# A nanobody against an alphaproteobacterial ABM domain protein: mutations across the interface

The target is an ABM domain-containing protein from Alphaproteobacteria, and the sequence used may be a single domain of it.

Target sequence: MQPDDDRGPVLIEIEYRVEPARLAEFVSALRRFKSVRQRDGAIRWDVWEDVAEPGRVVETFVVESWVEHQRQHARVTRADQLDQETLHTFQLGGRPPVVRHLLRPS

The binder is a nanobody (VHH) whose three loops, CDR1 to CDR3, carry most of the contacts.

Starting binder sequence: EVQLVESGGGQVETGGSLRLSCQASGSYLFRYYMAWFRQRPGKEREFVATIGSLLIYTTYGSSVKGRFTISRDNAKSTVYLQMNSLKPEDTAVYYCYAWFLYFQSWGQGTQVTVSS

In silico complex, binder last:
């Protein structure tokens, strides 16, 4: 499911589950990936730890236009793709992170 | 965005084998992190297997490790799940999942029924 061209802004929420002992390493890697998000138009980027569930990390950011967001496929480099796959190797059980796309209510 | 269509489901006896296929349409499949999930009757959707795109790795849920194999053929835009030594507990709707950056896509699912 995705919005059409004139839909936005979209809040992106990505939930990761990582080993608590590796949390600092993971957050550092995620912060380095921030520049990839920002190059592709992300704003209000932040990362959050769950106080009740150690190792649950949520990355959030906003993209202003869904169509501009989709153009990011064409701009992603091989190095960016490797960085993203490296982030995924932190996932407990090797599972994909949970991604949500949220719109303001109309 | 990538669109996913699963096939290869069906009915099979305990101990049998099935091979599921997930055909992807759209550009850039080779960039997508691919996975299979399943939903058993009365249960929540659960992770089955994952295959990376650039890094050579696969990961499996504990209940299927050693019996199921995930693979991909980027030239055919297809991801496979080879399911061997099937058990009645493997009866489920199997879903293909693709993820890249913060785009994600789910297939509509294919039914697998394992009879005693």
């Amino acid at each position: 499911m995705q919005p059409d061209d004139d839909r936005g802004p979209v809040l992106i929420e990505i939930e990761y589950r990582v080993e608590p002992a590796r949390l600092a390493e993971f957050v550092s890697a995620l912060r380095r990936f921030k520049s990839v998000r920002q190059r592709d138009g992300a704003i209000r980027w932040d990362v959050w730890e769950d106080v009740a569930e150690p190792g649950r990390v949520v990355e959030t950011f906003v993209v202003e236009s869904w169509v501009e967001h989709q153009r990011q496929h064409a701009r992603v480099t091989r190095a960016d793709q490797l960085d993203q796959e490296t982030l995924h190797t932190f996932q407990l059980g090797g599972r994909p992170p949970v991604v949500r796309h949220l719109l303001r209510p109309s | 965005e990538v669109q996913l269509v699963e096939s290869g489901g069906g009915q099979v006896e305990t101990g049998g084998s099935l091979r599921l296929s997930c055909q992807a349409s759209g550009s850039y499949l080779f960039r997508y992190y691919m996975a299979w999930f399943r939903q058993r009757p009365g249960k929540e959707r659960e992770f089955v297997a994952t295959i990376g795109s650039l890094l050579i790795y696969t990961t499996y849920g504990s209940s299927v490790k050693g019996r199921f194999t995930i693979s991909r053929d980027n030239a055919k835009s297809t991801v496979y799940l080879q399911m061997n030594s099937l058990k009645p507990e493997d009866t489920a709707v199997y879903y293909c999942y693709a993820w890249f950056l913060y785009f994600q896509s789910w297939g509509q699912g294919t039914q697998v029924t394992v009879s005693s």

Residues are numbered sequentially along each chain, so nanobody positions do not follow a standard antibody scheme.

The site on the target combined three kinds of surface. A helical stretch offered Arg78, Gln81, Leu82, Gln84, Glu85 and His88, and in the starting model CDR2 lay along it through Ser53, Leu54 and Leu55. A loop containing Gly94, Arg95, Pro96 and Pro97 met the nanobody's Tyr33 and Thr59, its framework residues Phe37 and Phe47, and Tyr97 of CDR3. The third surface joined strand residues Ile12, Ile14, Phe61 and Val99 to helical His69, Gln70 and His73. It received the tip of CDR3, from Phe100 to Gln104.

The structures and the outcomes below are all computed, and no experiment has confirmed any of them. Each trial was compared with the baseline, meaning the best design up to that point.

## Trial 1: M34V

A change was made to the binder: M34V, in CDR1. Met34 had no steady contact with the target. The predicted outcome for binding was no change, and the baseline stayed as it was.

Val34 made no steady contact either. Elsewhere, the nanobody's Arg31 lost its hydrogen bond to the backbone of target His73, and Thr59 lost its packing on target Gly94. The likely reason for the level result is that one hydrophobic side chain replaced another away from the interface.

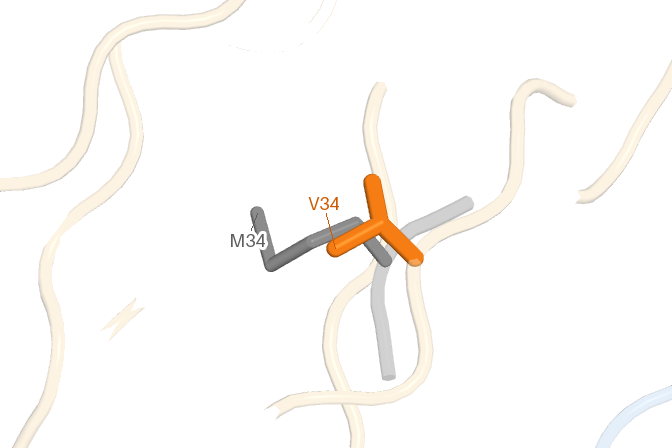
Close-up of M34V, with the old side chain in gray and the new one in orange; the target is colored blue, but none of its residues lies close enough to be drawn. Throughout, dashed lines are the polar contacts of just the one model drawn; the text goes by what most predictions agree on, which may be fewer bonds.

## Trial 2: F103N

The mutation was F103N, near the end of CDR3. Phe103 packed against target Trp66, His69, Gln70 and His73. The F103N variant was predicted to bind about as strongly as the baseline, which was kept.

Asn103 gave up that packing and formed hydrogen bonds to target Gln70 and His73 instead. Both of those target residues are polar, so the new bonds may have made up for the lost packing.

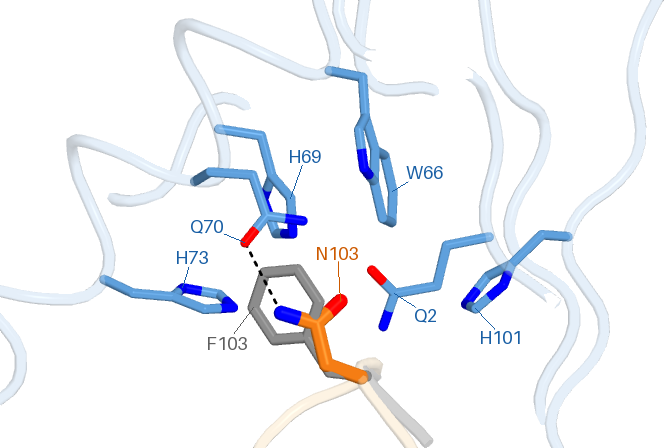
Close-up of F103N, with target residues Gln2, Trp66, His69, Gln70, His73 and His101.

## Trial 3: Y102S

The mutation was Y102S, at the tip of CDR3. Tyr102 packed on target Ile12, Ile14, Phe61 and His69, and its side chain hydrogen-bonded to His69. Its backbone also hydrogen-bonded to target His101. Given Y102S, the variant was expected to equal the baseline in binding the target, so nothing was carried forward.

Ser102 lost most of the packing, keeping only Ile12, but it held both hydrogen bonds. Those retained bonds may have offset the loss of the aromatic ring.

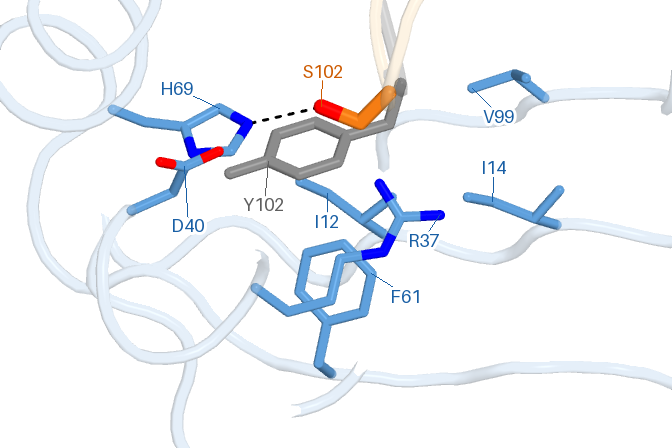
Close-up of Y102S, with target residues Ile12, Ile14, Arg37, Asp40, Phe61, His69 and Val99.

## Trial 4: L55S

A change was made to the binder: L55S, in CDR2. Leu55 packed on target Leu82 and Glu85, and its backbone hydrogen-bonded to Glu85. The predicted outcome for binding was a decline, and the baseline was retained.

Ser55 had no steady contact with the target. Leu54 next to it lost its packing on target Arg78, and Phe103 lost Trp66. New contacts appeared elsewhere, including a hydrogen bond from the nanobody's Tyr32 to target His73, but they did not make up the difference. Serine is small and polar, so it probably could not replace leucine's hydrophobic packing.

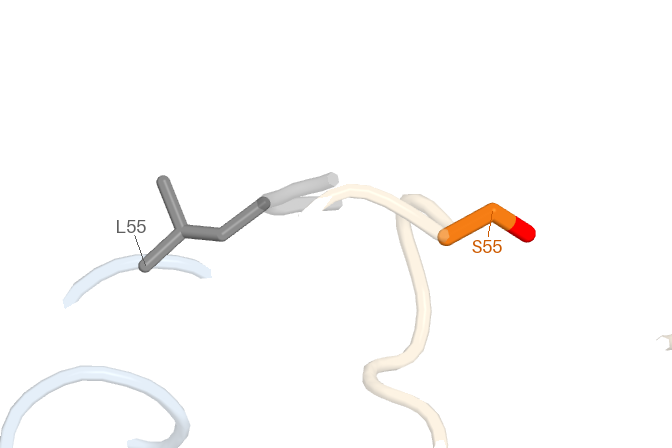
Close-up of L55S, with the old binder laid onto the new pose and no target residue close enough to be drawn.

## Trial 5: L54Y

The mutation was L54Y, also in CDR2. Leu54 packed on target Arg78, Gln81 and Leu82, and its backbone hydrogen-bonded to Glu85. The L54Y variant was predicted to bind about as strongly as the baseline, which did not change.

Tyr54 kept all of those contacts and added a side-chain hydrogen bond to target Gln81. At the same time, the side chain of the nanobody's Ser53 lost its hydrogen bond to Glu85. Tyrosine is large and partly hydrophobic, which probably let it preserve the packing.

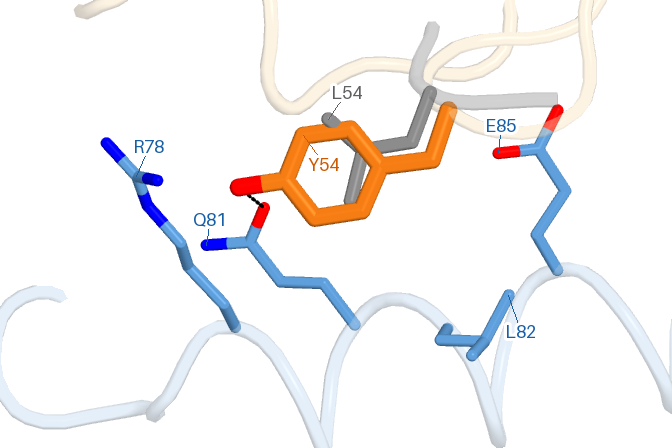
Close-up of L54Y, with target residues Arg78, Gln81, Leu82 and Glu85.

## Trial 6: S53G

The mutation was S53G, in the same stretch of CDR2. The side chain of Ser53 hydrogen-bonded to target Gln81 and Glu85, and its backbone made a further bond to Glu85. Given S53G, the variant was expected to surpass the baseline in binding the target, and S53G was carried forward.

Gly53 kept only the backbone bond. Elsewhere, the backbone of Arg31 bonded to target Gln81, Thr59 bonded to the backbone of target Gly94, and Trp99 packed on target Ile14, while Gln104 lost its packing on Val99. The serine side-chain bonds were apparently not essential, but the contacts do not show clearly why glycine was predicted to do better.

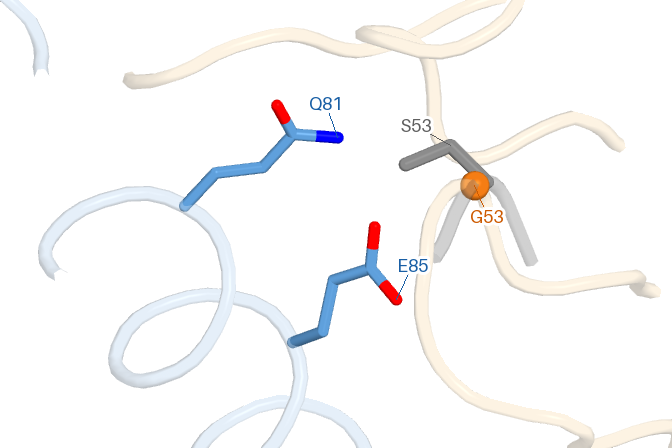
Close-up of S53G, with target residues Gln81 and Glu85.

## Trial 7: F100L + Y102G

A change was made to the binder: F100L + Y102G, both in CDR3. In the new baseline, Phe100 packed on target His73 and Val76. Tyr102 packed on target Ile12, Phe61 and His69, with its backbone bonded to His101. The predicted outcome for binding was a decline, and neither mutation was kept.

Leu100 made only slight contact with target His73, Gln81 and Gln84. Gly102 likewise just grazed its neighbors, and its backbone bond to His101 was gone. Leu101 gained packing on target Gln84. Both substitutions removed an aromatic ring, a likely source of the loss, but the trial cannot say which one mattered more.

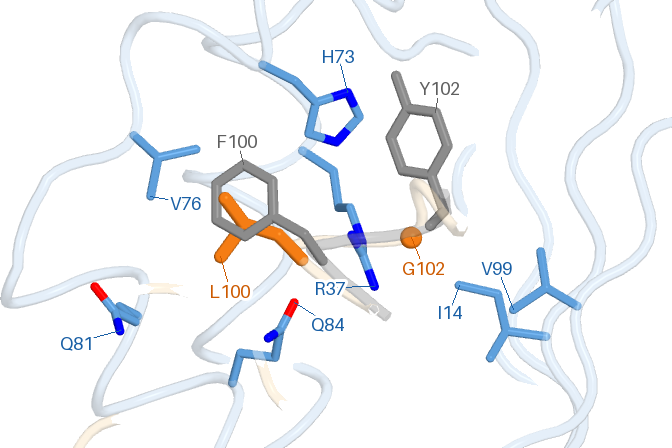
Close-up of F100L + Y102G, with target residues Ile14, Arg37, His73, Val76, Gln81, Gln84 and Val99.

## Trial 8: W99M

The mutation was W99M, in CDR3. Trp99 packed on target Ile14, His88, Pro97 and Val99. The W99M variant was predicted to bind more strongly than the baseline, and W99M joined S53G in it.

Met99 packed only on target Pro97 and Val99. Methionine is hydrophobic, which suits those two residues and may be why the smaller side chain was tolerated. The contact list, being shorter, does not explain the gain.

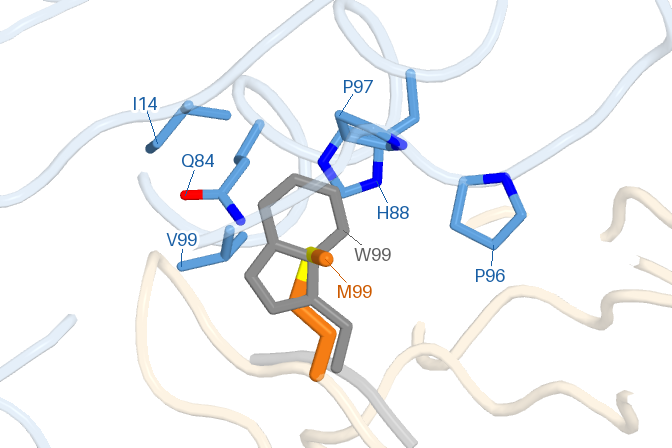
Close-up of W99M, with target residues Ile14, Gln84, His88, Pro96, Pro97 and Val99.

## Trial 9: Y33T

The mutation was Y33T, in CDR1. Tyr33 packed on target His88 and Pro96. Given Y33T, the variant was expected to equal the baseline in binding the target, and the baseline stood.

Thr33 made only light contact with target Glu85 and His88. Around it, the nanobody's Ala35 gained packing on Pro96 and Phe37 on Arg95, while Thr50 exchanged packing on Pro96 for a hydrogen bond to the backbone of Gly94. These neighboring contacts may have compensated for the smaller side chain.

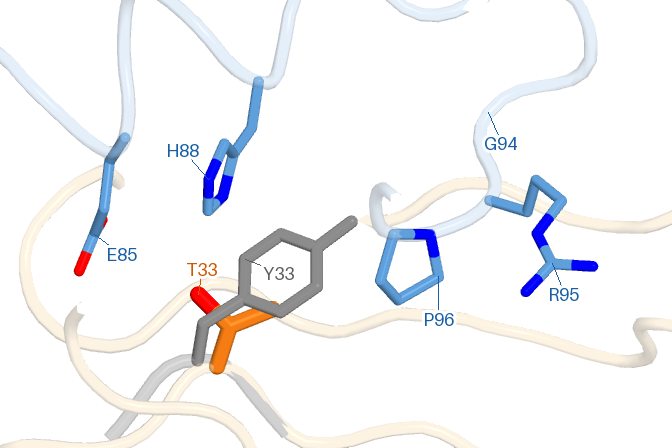
Close-up of Y33T, with target residues Glu85, His88, Gly94, Arg95 and Pro96.

## Trial 10: T50A + T59Q

A change was made to the binder: T50A + T59Q, both in CDR2. Thr50 packed on target Pro96. Thr59 packed on target Gly94, and its side chain hydrogen-bonded to that residue's backbone. The predicted outcome for binding was a large decline, and the baseline was left alone.

Ala50 touched target Gly94 only lightly. Gln59 still packed on Gly94 but lost the hydrogen bond. Tyr33 gained a bond to the same backbone, and Arg31 packed on Gln81. Alanine's smaller size may have cost contact at Pro96, but the two mutations were not separated, and the contacts do not account for so large a fall.

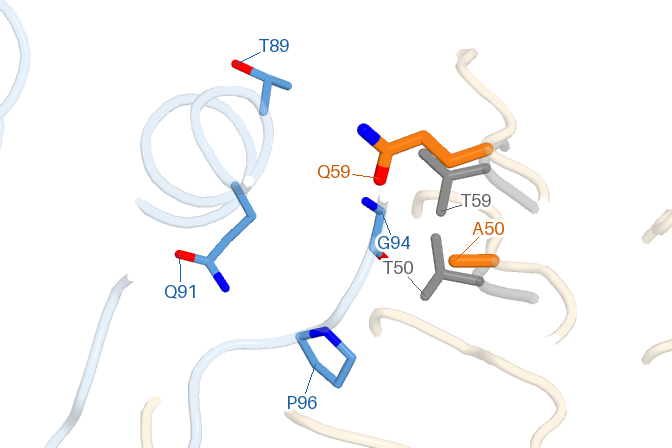
Close-up of T50A + T59Q, with target residues Thr89, Gln91, Gly94 and Pro96.

## Trial 11: T59R

The mutation was T59R. As before, Thr59 packed on target Gly94 and hydrogen-bonded to its backbone. The T59R variant was predicted to bind about as strongly as the baseline, which remained in place.

Arg59 kept the packing and lost the hydrogen bond, and Thr50 lost its packing on target Pro96. Glycine has no side chain to match, so packing against it may place few demands on the partner.

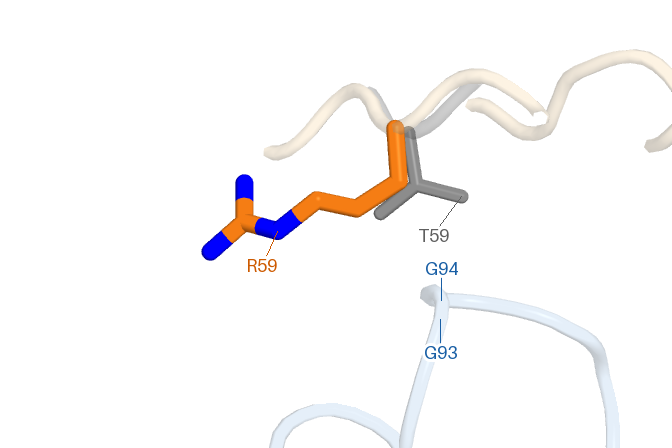
Close-up of T59R, with target residues Gly93 and Gly94.

## Trial 12: L55K

The mutation was L55K. In this baseline Leu55 packed on target Glu85, and its backbone hydrogen-bonded to the same residue. Given L55K, the variant was expected to fall short of the baseline in binding the target, so it was set aside.

Lys55 kept both contacts and added a hydrogen bond to target Thr86. Tyr102 gained a bond to target Asp40, while the backbone of Phe30 lost its bond to Gln81. Lysine's charge might have been expected to suit Glu85, yet the decline matched the direction seen with serine. A hydrophobic side chain is probably what this position needs.

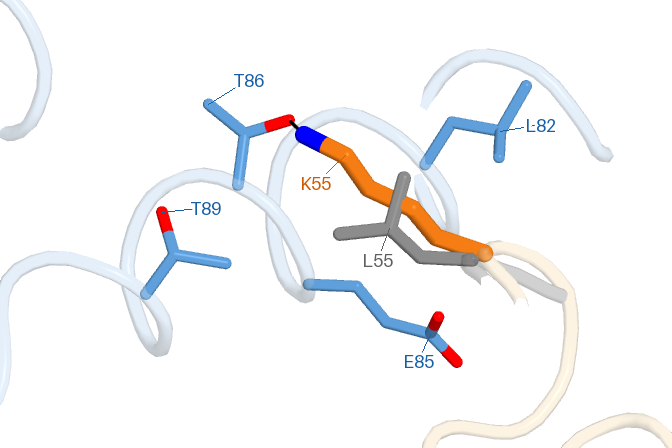
Close-up of L55K, with target residues Leu82, Glu85, Thr86 and Thr89.

## Trial 13: Y33I + G52Y

A change was made to the binder: Y33I + G52Y, in CDR1 and CDR2. Tyr33 packed on target His88 and Pro96, while Gly52 only brushed Glu85. The predicted outcome for binding was an improvement, and both mutations entered the baseline alongside S53G and W99M.

Ile33 packed on target Glu85 and His88. Tyr52 packed on Glu85, His88 and Thr89, and its side chain hydrogen-bonded to the backbone of His88. Phe37 also gained packing on Arg95, and Met99 on Pro96. The large aromatic side chain at 52 supplied most of the new contact and may have driven the predicted gain, but the pair was never split.

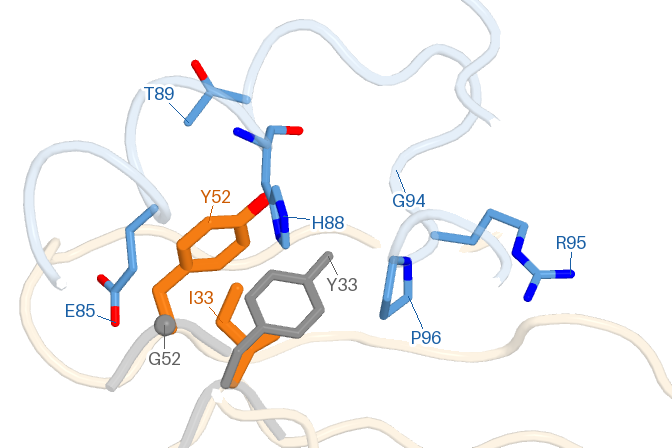
Close-up of Y33I + G52Y, with target residues Glu85, His88, Thr89, Gly94, Arg95 and Pro96.

## Trial 14: T59S

The mutation was T59S. Thr59 still packed on target Gly94 and hydrogen-bonded to its backbone. The T59S variant was predicted to bind about as strongly as the baseline, which was unchanged.

Ser59 kept the packing without the hydrogen bond. Three contacts were lost elsewhere: Tyr57 with target Thr89, Met99 with Pro96, and Leu101 with Gln84. As with arginine, the retained packing on glycine was probably enough.

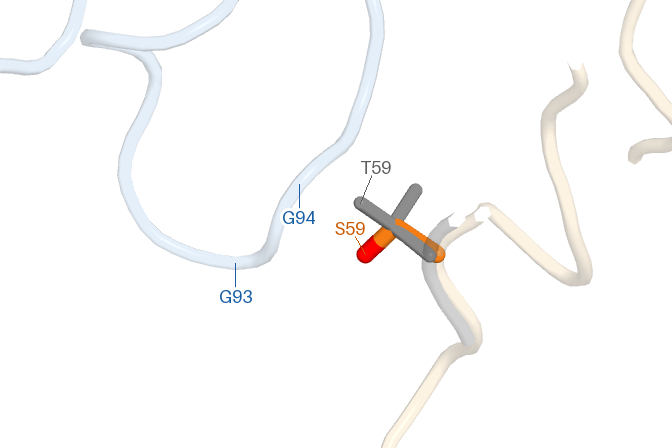
Close-up of T59S, with target residues Gly93 and Gly94.

## Trial 15: T50V + Y57L

The mutations were T50V + Y57L, both in CDR2. The side chain of Thr50 hydrogen-bonded to the backbone of target Gly94, and Tyr57 packed on target Thr89. Given T50V + Y57L, the variant was expected to equal the baseline in binding the target, and neither was adopted.

Val50 packed on target Pro96 in place of the hydrogen bond, and Leu57 met Thr89 only lightly. Tyr52 lost its bond to the backbone of His88, and Met99 its packing on Pro96. Valine is close to threonine in size and hydrophobic, which suits proline and may have balanced the losses.

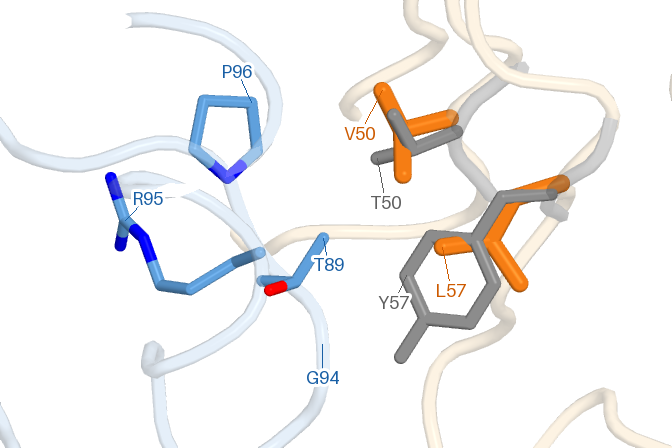
Close-up of T50V + Y57L, with target residues Thr89, Gly94, Arg95 and Pro96.

## Trial 16: G53E

A change was made to the binder: G53E. The backbone of Gly53 hydrogen-bonded to target Glu85. The predicted outcome for binding was no change, and glycine stayed at 53.

Glu53 kept that backbone bond and added no side-chain contact. Tyr52 now bonded to the side chain of target His88 rather than its backbone, Ile33 lost its packing on His88, and Phe30 lost its backbone bond to Gln81. Placing a negative charge near Glu85 carried no predicted penalty, perhaps because the bond at 53 comes from the backbone.

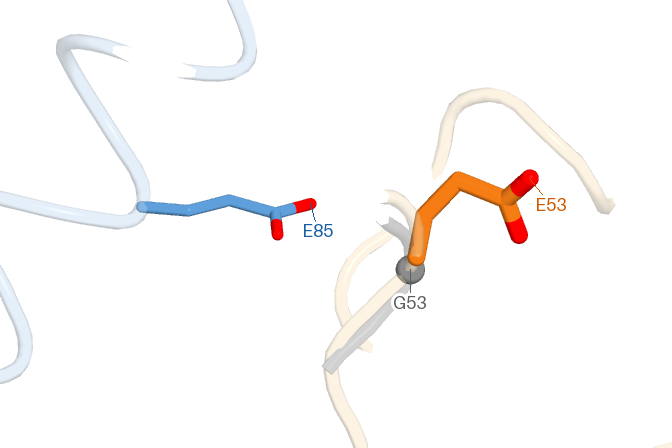
Close-up of G53E, with target residue Glu85.

## Trial 17: Y102R

The mutation was Y102R. Tyr102 packed on target Ile12, Arg37, Phe61 and His69, and its backbone hydrogen-bonded to His101. The Y102R variant was predicted to bind far less strongly than the baseline, which was kept.

The model did not settle on a reliable placement for this variant, so its new contacts cannot be read. A likely reason is charge: arginine would sit among hydrophobic Ile12 and Phe61 and close to the target's own positively charged Arg37.

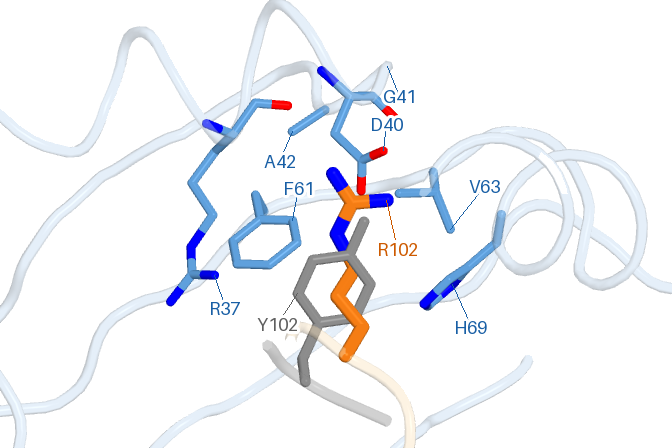
Close-up of Y102R, with the variant laid onto the earlier design's pose and target residues Arg37, Asp40, Gly41, Ala42, Phe61, Val63 and His69.

## Trial 18: I33L

The mutation was I33L. Ile33 packed on target Glu85 and His88. Given I33L, the variant was expected to equal the baseline in binding the target, and isoleucine was kept.

Leu33 packed on target His88 and Pro96. Met99 lost its packing on Pro96, and Leu101 lost Gln84. The two side chains are similar in size and both hydrophobic, which probably explains the level result.

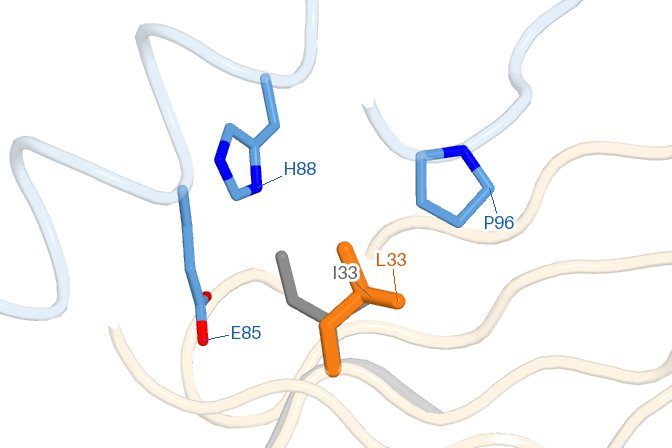
Close-up of I33L, with target residues Glu85, His88 and Pro96.

## The best design and what this target wants

The best design carried Y33I, G52Y, S53G and W99M, and its predicted binding was far stronger than that of the starting nanobody.

Final binder sequence: EVQLVESGGGQVETGGSLRLSCQASGSYLFRYIMAWFRQRPGKEREFVATIYGLLIYTTYGSSVKGRFTISRDNAKSTVYLQMNSLKPEDTAVYYCYAMFLYFQSWGQGTQVTVSS

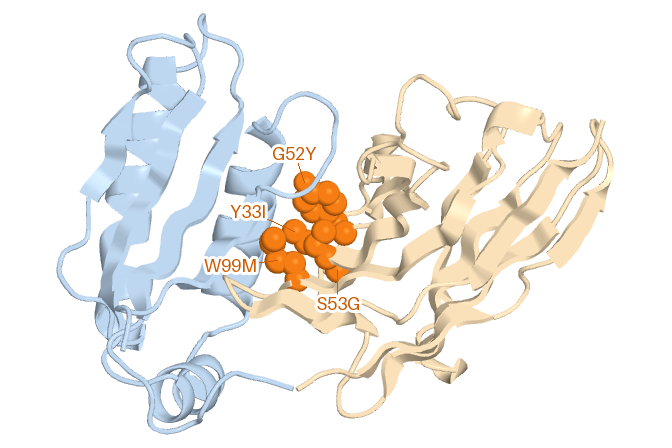
The whole final complex, with the target in pale blue, the binder in pale orange, and the side chains that differ from the start shown as orange spheres.

The predictions favor a CDR2 that lies along the target's helix from Arg78 to Thr89. Position 55 needs a hydrophobic side chain, since both serine and lysine lowered predicted binding there. Position 54 accepted leucine or tyrosine, either of which can pack on Arg78, Gln81 and Leu82. At 53, glycine was preferred to serine, and glutamate matched glycine, so side-chain bonds seem unnecessary. Tyrosine at 52 is a promising partner for Glu85, His88 and Thr89, though it was tested only together with Y33I. Position 33 itself looked tolerant, with threonine matching tyrosine and leucine matching isoleucine.

Against the loop from Gly94 to Pro97, the predictions favor methionine over tryptophan at 99. Position 59 accepted arginine or serine in place of threonine. Valine at 50 was tolerated alongside Y57L, whereas T50A + T59Q was strongly unfavorable. Shrinking position 50 is therefore a risk, although that pair was never separated.

At the CDR3 tip, the predictions favor an uncharged residue at 102. Tyrosine fits among Ile12, Phe61 and His69, and serine held level in the starting design, but arginine was predicted to be very costly. Removing the aromatic rings at 100 and 102 together also lowered predicted binding. Position 103 can either pack on His69, Gln70 and His73 or hydrogen-bond to the last two.

Above all, the predictions favor keeping the hydrophobic contact at 55 and keeping positive charge away from 102. They also suggest that the number of contacts is a poor guide by itself, since W99M made fewer and was still predicted to be the better binder.